# Designing a helical minibinder against a Nocardia DUF7674 protein

The target was a DUF7674 domain-containing protein from Nocardia, possibly just one domain of it. All structures and binding outcomes here are computer predictions, not measurements.

Target sequence: MDDRTDQEIMDMLYTWTRTLVPAQARFIDELAALEPEIQPLIAEHIRDNDELLPTVLMGDIARWVGQVVRDSPDPRSRLAPFFARLEEAWEDDGGPVSELIAVSFVENVYDNPAIVRLLGPNLAHYYRVYTGQEKPRDDQRRPVPEILQQIRKKLGWS

Starting design: MRPLFNRRYQRARQFLQFIRHELFRKGDASDEEVLIALKGFVFFFKQNEEAVDKAIEYAEKDPDISPPDVRFLKAARDLAEELSKVL

Predicted structure:
Amino acid sequence: MDDRTDQEIMDMLYTWTRTLVPAQARFIDELAALEPEIQPLIAEHIRDNDELLPTVLMGDIARWVGQVVRDSPDPRSRLAPFFARLEEAWEDDGGPVSELIAVSFVENVYDNPAIVRLLGPNLAHYYRVYTGQEKPRDDQRRPVPEILQQIRKKLGWS
Amino acid sequence: MRPLFNRRYQRARQFLQFIRHELFRKGDASDEEVLIALKGFVFFFKQNEEAVDKAIEYAEKDPDISPPDVRFLKAARDLAEELSKVL
Repeated sequence: MDDRTDQEIMDMLYTWTRTLVPAQARFIDELAALEPEIQPLIAEHIRDNDELLPTVLMGDIARWVGQVVRDSPDPRSRLAPFFARLEEAWEDDGGPVSELIAVSFVENVYDNPAIVRLLGPNLAHYYRVYTGQEKPRDDQRRPVPEILQQIRKKLGWS
Repeated sequence: MRPLFNRRYQRARQFLQFIRHELFRKGDASDEEVLIALKGFVFFFKQNEEAVDKAIEYAEKDPDISPPDVRFLKAARDLAEELSKVL
């Protein structure tokens, strides 16, 4: 059906994905307000990249959490507000903030038991699915095209 | 080189986050929207093939770039290659 050029198609996808950024930026601002030590990370990130790249910045935040866990005498108490905010921001239907947390935080810390034990229930569930310990939750969704089903199997998407 | 890796990584992540969330998990996307998104994802990697390869080679040596991020971009590139064969 579609005779659009490759560039036009890519421009459509880019436009669609731009809708993710406002919610992710607001979430990052909320984290920085909660944890002032994140503010210098944001400043350096913008200086280095000339823009906010949420998926990259969340990796830097995950490394900061790792530093806090190593340095704090009581990491659970020190990071309780941080992890509570991640849980509160988690959306059951996998909205843009949930996807950011899943792929840019949990997947960056999955091999650090000291951090993993601090995850709240939703993040811990994602961790177990990601590491193959649990099946994905059952979603009541429309049937997907066969090509997408093949992609899901190849990539392990739920 | 690090900012160039970061931008390509972010773009690939955003494309796949959108596809997974809007098209798979919400389940209200049309077949046409799904196909367009997959073609856009494939075209991104085709248009940037050399730059992506160089960014990955650089990133494998940069201690400030997280190994999972490098693995993701490599997997996304491989997925785009596989998809290009059927689209």

The 87-residue binder began with three helices against the target. Helix 1 made the most contacts: its Q10 hydrogen-bonded to target T55, its F15 and F18 lay against the target helix bearing W16 and T17, and its R20 and R25 paired with target E99. Helix 2 covered the target's N-terminal end, and helix 3 met target I147, I151 and L155. Each design was built on the best so far, called the reference, and compared with it.

## Design 1: E32->D, V34->N

E32->D with V34->N was predicted to be strongly unfavorable for binding. The binder could not be placed reliably. In helix 2, E32 had paired with target R4, and V34 had grazed target L148. A shorter acid and a polar amide may suit these sites poorly, and both are weak helix formers.

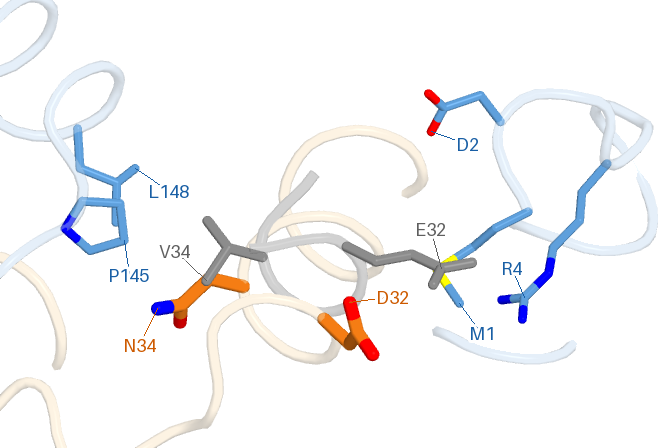
E32->D and V34->N near target D2, R4 and L148, with old side chains gray, new ones orange and target residues blue. These views use one predicted model apiece and draw its polar contacts as dashes; the text goes by what most predictions agree on, which may be fewer bonds.

## Design 2: F15->W, H21->Q

The F15->W, H21->Q variant behaved as a weaker binder in the prediction. In helix 1, F15 had rested against target L13, Y14 and T17, whereas tryptophan met M10 and L13, perhaps too large for the same seat. Binder Q21 reached target W16 but lacked histidine's hydrogen bond to the target G94 backbone.

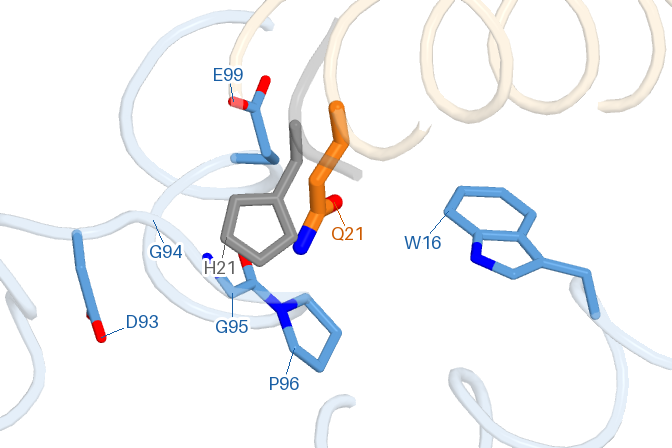
H21->Q beside target W16, G94 and G95.

## Design 3: R25->G, P68->F

With R25->G and P68->F applied, predicted binding fell sharply. No dependable arrangement emerged. Glycine removed the salt bridge from helix 1 to target E99 and may have loosened the helix. P68, in helix 3, had only brushed target N108.

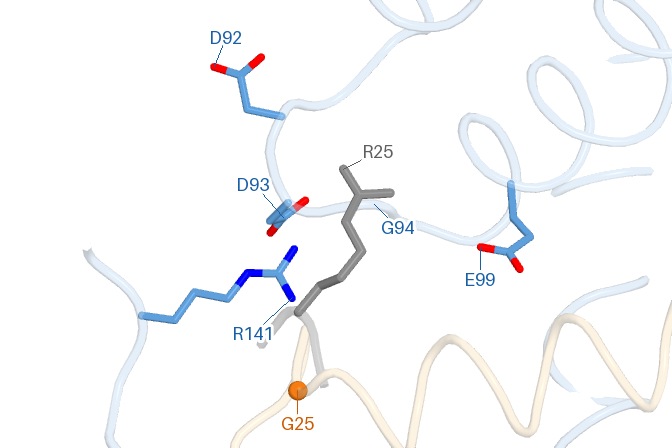
R25->G near target E99 and R141.

## Design 4: R2->K, Q17->M

R2->K with Q17->M was a large predicted improvement, and this design became the reference. At the start of helix 1, K2 formed a salt bridge with target D48, where arginine had no steady partner. Mid-helix, M17 gave up glutamine's hydrogen bond to target Q24 and settled against target L20 and E99. A flexible nonpolar chain plausibly suits that partly greasy site, though neither substitution was tested alone.

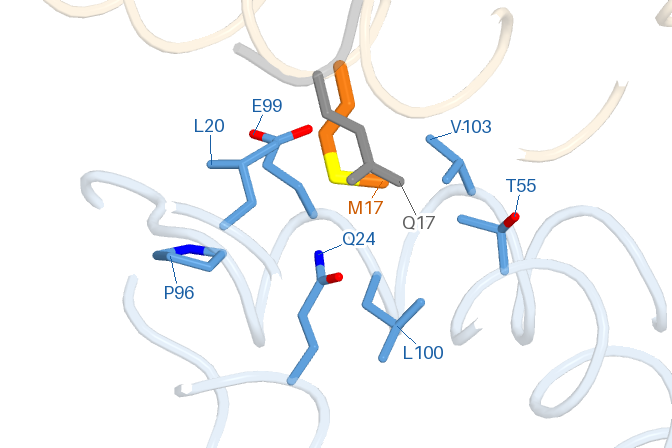
Q17->M among target L20, Q24, E99 and V103.

## Design 5: H21->Q, F41->L, F43->N

On combining H21->Q, F41->L and F43->N, predicted binding went down. Binder Q21 hydrogen-bonded to the target G95 backbone but lost histidine's contact with target E99. In helix 2, L41 lost a marginal contact with target L13, and N43 hydrogen-bonded to target D6 but left M10. The new polar bonds may not have repaid the lost ring surfaces.

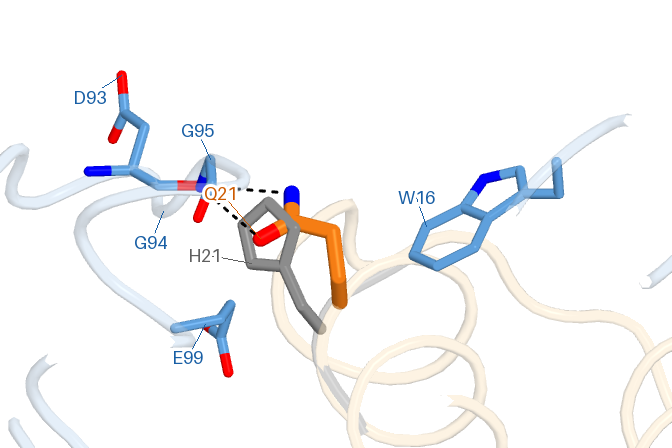
H21->Q beside target G94, G95 and E99.

## Design 6: L16->K, Q47->E

L16->K with Q47->E was computed to be very unfavorable. Binder L16 had no steady contact, while lysine reached target V103 and paired with E107. Binder E47 lost glutamine's light touch on target Q7 and M10. The binder shifted and its F15 left target Y14 and T17, so the salt bridge may have come at the expense of the overall fit.

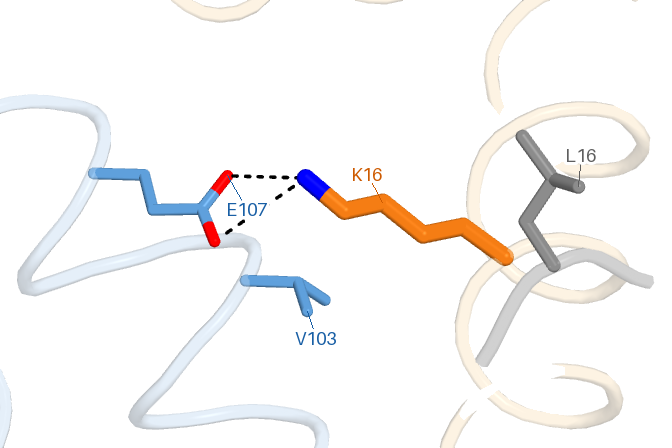
L16->K with target V103 and E107.

## Design 7: Y58->E, S66->M

The Y58->E, S66->M variant was modelled as about equivalent to the reference, which was retained. Binder position 58 made no steady contact either way. In the loop, S66 had skimmed target R63, and methionine reached target G59 and N108, while helix 3 lost contacts with target L155.

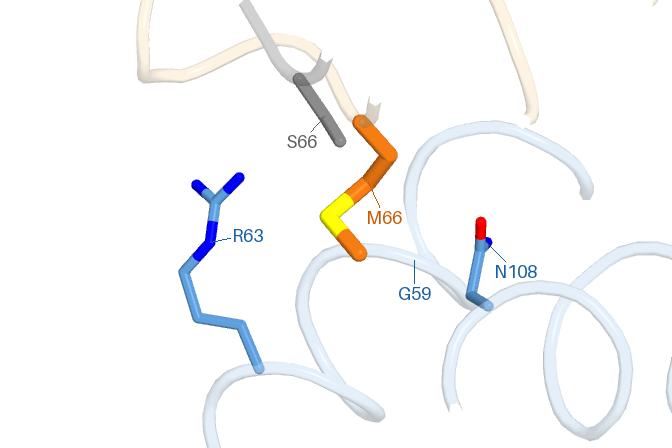
S66->M near target G59, R63 and N108.

## Design 8: F18->S, Q47->V

When F18->S and Q47->V were applied, expected binding dropped steeply. The complex had no trustworthy geometry. Binder F18 had covered target W16, T17 and L20, a largely nonpolar patch that serine is too small to cover. That seems the likelier cause, since binder Q47 had been marginal in the reference.

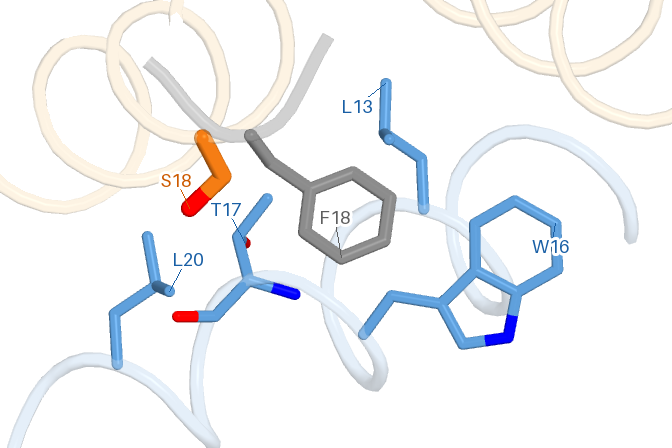
F18->S, with the variant laid onto the earlier design's pose, beside target W16, T17 and L20.

## Design 9: Q10->F, R13->Q, P68->M

Q10->F, R13->Q and P68->M together were a large predicted regression. Binder Q10 had hydrogen-bonded to both backbone and side chain of target T55, which phenylalanine, lying against target L53 and P54, cannot do. Binder Q13 bonded to T55 but lost arginine's contacts with target V103 and E107. Binder M68 met target N108 and Y110, apparently without compensating.

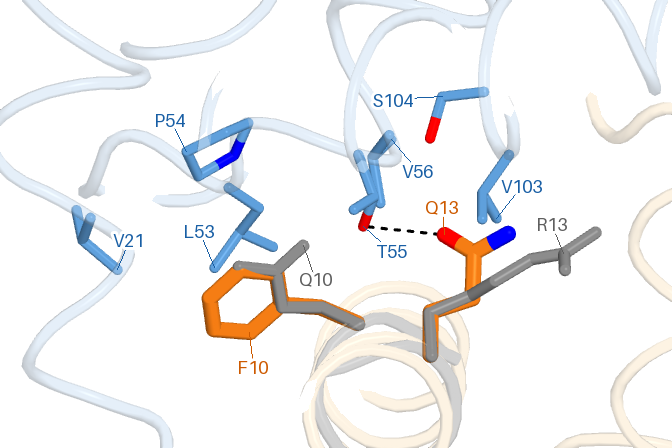
Q10->F and R13->Q around target L53, P54, T55 and V103.

## Design 10: F18->Y, H21->N, L79->F

For F18->Y, H21->N and L79->F, predicted binding stayed put, as did the reference. Binder Y18 kept the contacts with target W16, T17 and L20, suggesting that the ring was what mattered. Binder N21 stayed against target G95 and E99, bonding to the G95 backbone. In helix 3, F79 lost leucine's contact with target W157.

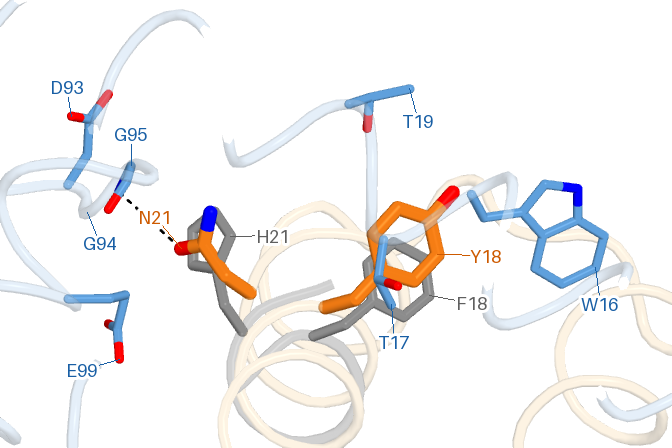
H21->N and F18->Y near target W16, T17, G95 and E99.

## Design 11: E32->Y, L79->V, E82->Y

The set E32->Y, L79->V and E82->Y was predicted to be unfavorable. Binder Y32 only grazed target R4, without the salt bridge. In helix 3, V79 and Y82 lost their predecessors' contacts with target W157 and L155, respectively. Design 10 had tolerated similar helix 3 losses, which casts suspicion on the missing charge pair.

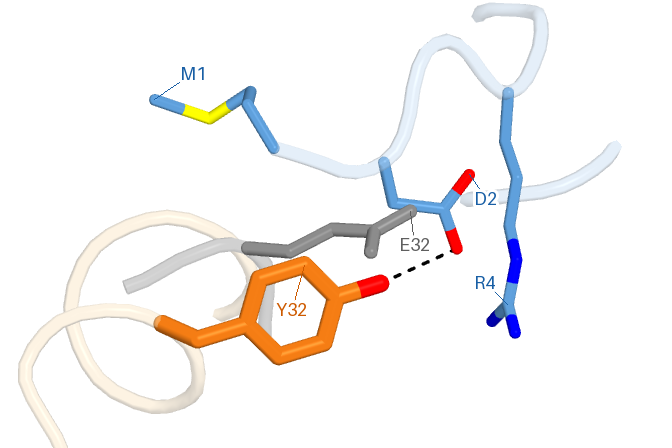
E32->Y beside target D2 and R4.

## Design 12: K2->H, Q14->I, G40->I

The K2->H, Q14->I, G40->I variant behaved as a badly compromised binder in the model. Binder H2 lost the salt bridge to target D48, and binder I14 lost the hydrogen bond to target Q24. In helix 2, I40 pressed against target I9 and M10, which glycine had scarcely reached. The binder moved, perhaps wedged out by this bulk, and its F15 again left target Y14 and T17.

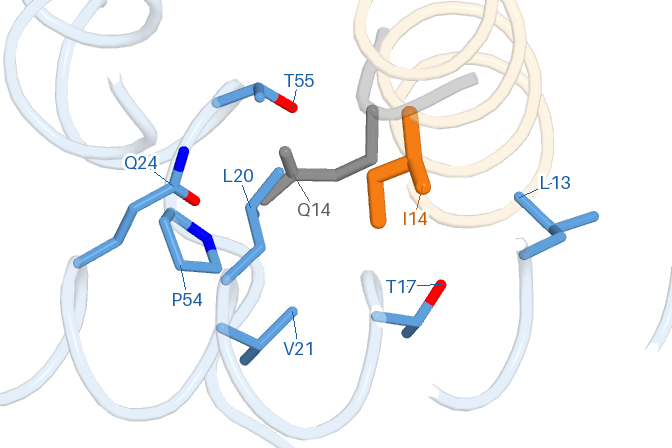
Q14->I among target T17, V21 and Q24.

## Design 13: Y9->I, M17->K, V86->Q

With Y9->I, M17->K and V86->Q in place, computed binding went far down. The binder's position became uncertain. Its Y9 had lain against target T55 and V56, its M17 against target L20 and E99, and its V86 against target I151 and K154. Lysine and glutamine put polar groups at partly nonpolar sites, but the three effects cannot be separated.

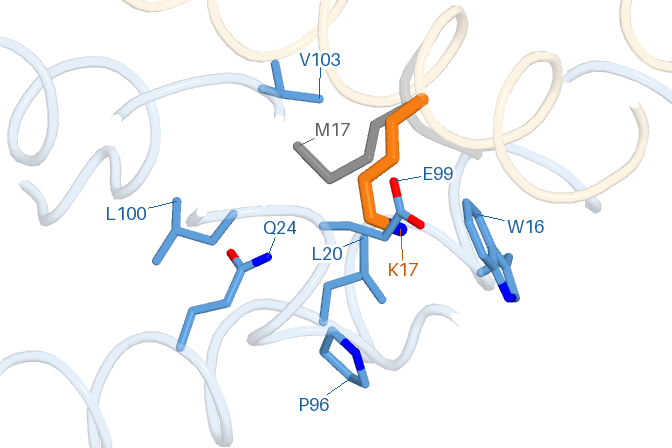
M17->K near target L20, E99 and L100.

## Design 14: R7->K, R8->L, P68->F

R7->K, R8->L and P68->F were a predicted improvement, and this design became the reference. Binder K7 kept arginine's hydrogen bond to the target N49 backbone but left target L53. Binder position 8 had no steady partner before or after. Binder F68 spread over target E107 and N108, where proline had hardly reached. Having also appeared in design 3, P68->F was no guarantee of a gain.

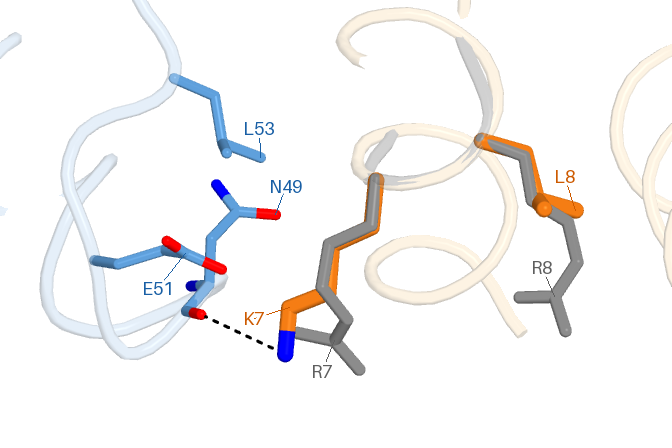
R7->K and R8->L near target N49, E51 and L53.

## Design 15: K7->F, A37->I, F68->A

After K7->F, A37->I and F68->A, expected binding stayed about level, and the reference stood. Binder F7 lost the bond to target N49, and binder A68 lost the contacts with target E107 and N108. In helix 2, I37 met target L13 more fully than alanine had. Either that offset the losses, or the lost contacts mattered little.

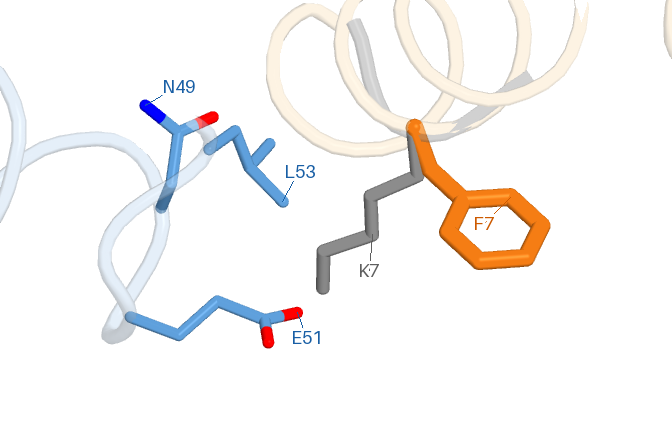
K7->F beside target N49 and L53.

## Design 16: R25->G, K26->P

R25->G with K26->P was modelled as unfavorable for binding. Binder R25 had hydrogen-bonded to the target D92 backbone, despite lying near the like charge of target R141. Binder G25 instead made a backbone bond to target R142, and binder P26 met target D93. Glycine and proline may have frayed the end of helix 1.

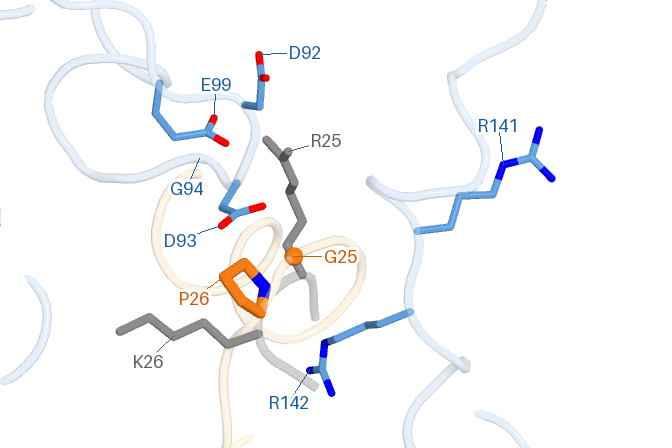
R25->G and K26->P near target D92, D93, R141 and R142.

## Design 17: F43->Y, D64->G

The F43->Y, D64->G variant behaved much like the reference in the prediction and did not replace it. Binder F43 had covered target D6, Q7 and M10, while tyrosine lay against D6 and I9 and hydrogen-bonded to D6. Binder loop position 64 had no steady contact in either form.

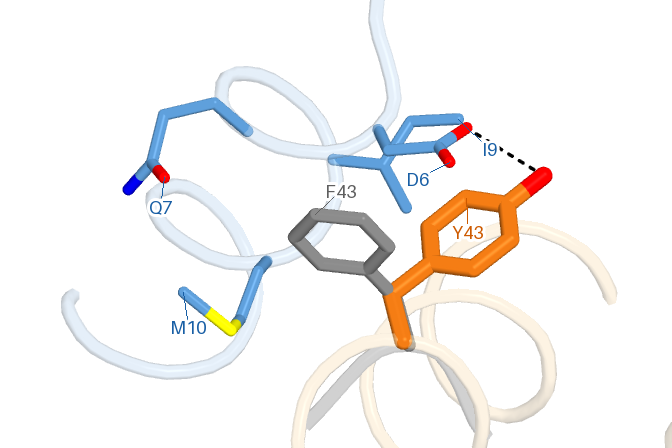
F43->Y among target D6, Q7, I9 and M10.

## The final design

Design 14 was the best overall, carrying R2->K, R7->K, R8->L, Q17->M and P68->F. Its predicted binding was far better than the start's, with a confidently modelled interface.

Final sequence: MKPLFNKLYQRARQFLMFIRHELFRKGDASDEEVLIALKGFVFFFKQNEEAVDKAIEYAEKDPDISPFDVRFLKAARDLAEELSKVL

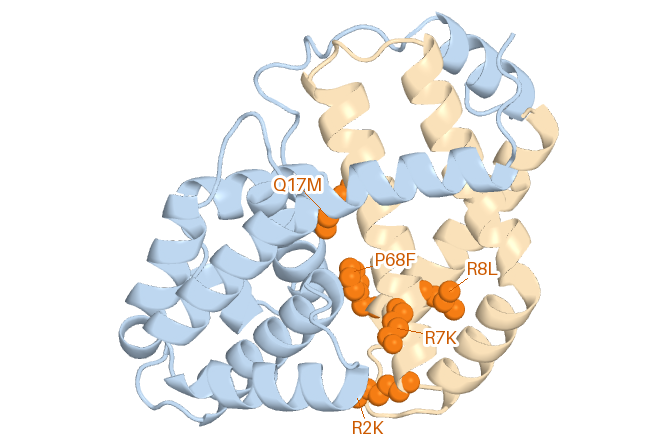
The final complex, with the target pale blue, the binder pale orange and side chains that differ from the start as orange spheres.

## What this target wants

Because substitutions always came in groups, these preferences are inferences. The predictions favored an interface carried by binder helix 1: phenylalanine at 15 and an aromatic ring at 18 against target L13 to L20, methionine at 17 beside target E99 and L100, and glutamines at 10 and 14 bonding to target T55 and Q24. In helix 2, they favored glutamate at 32 opposite target R4, an aromatic ring at 43 by target D6, and little bulk at 40. Binder positions 7, 58, 64, 66 and 68 appeared more forgiving.

The predictions argued against lysine at binder 16 or 17, glycine at 25, and trading aromatic rings for small polar groups. Extra contacts did not help predicted binding when binder F15 was displaced from target Y14 and T17 and the whole binder shifted.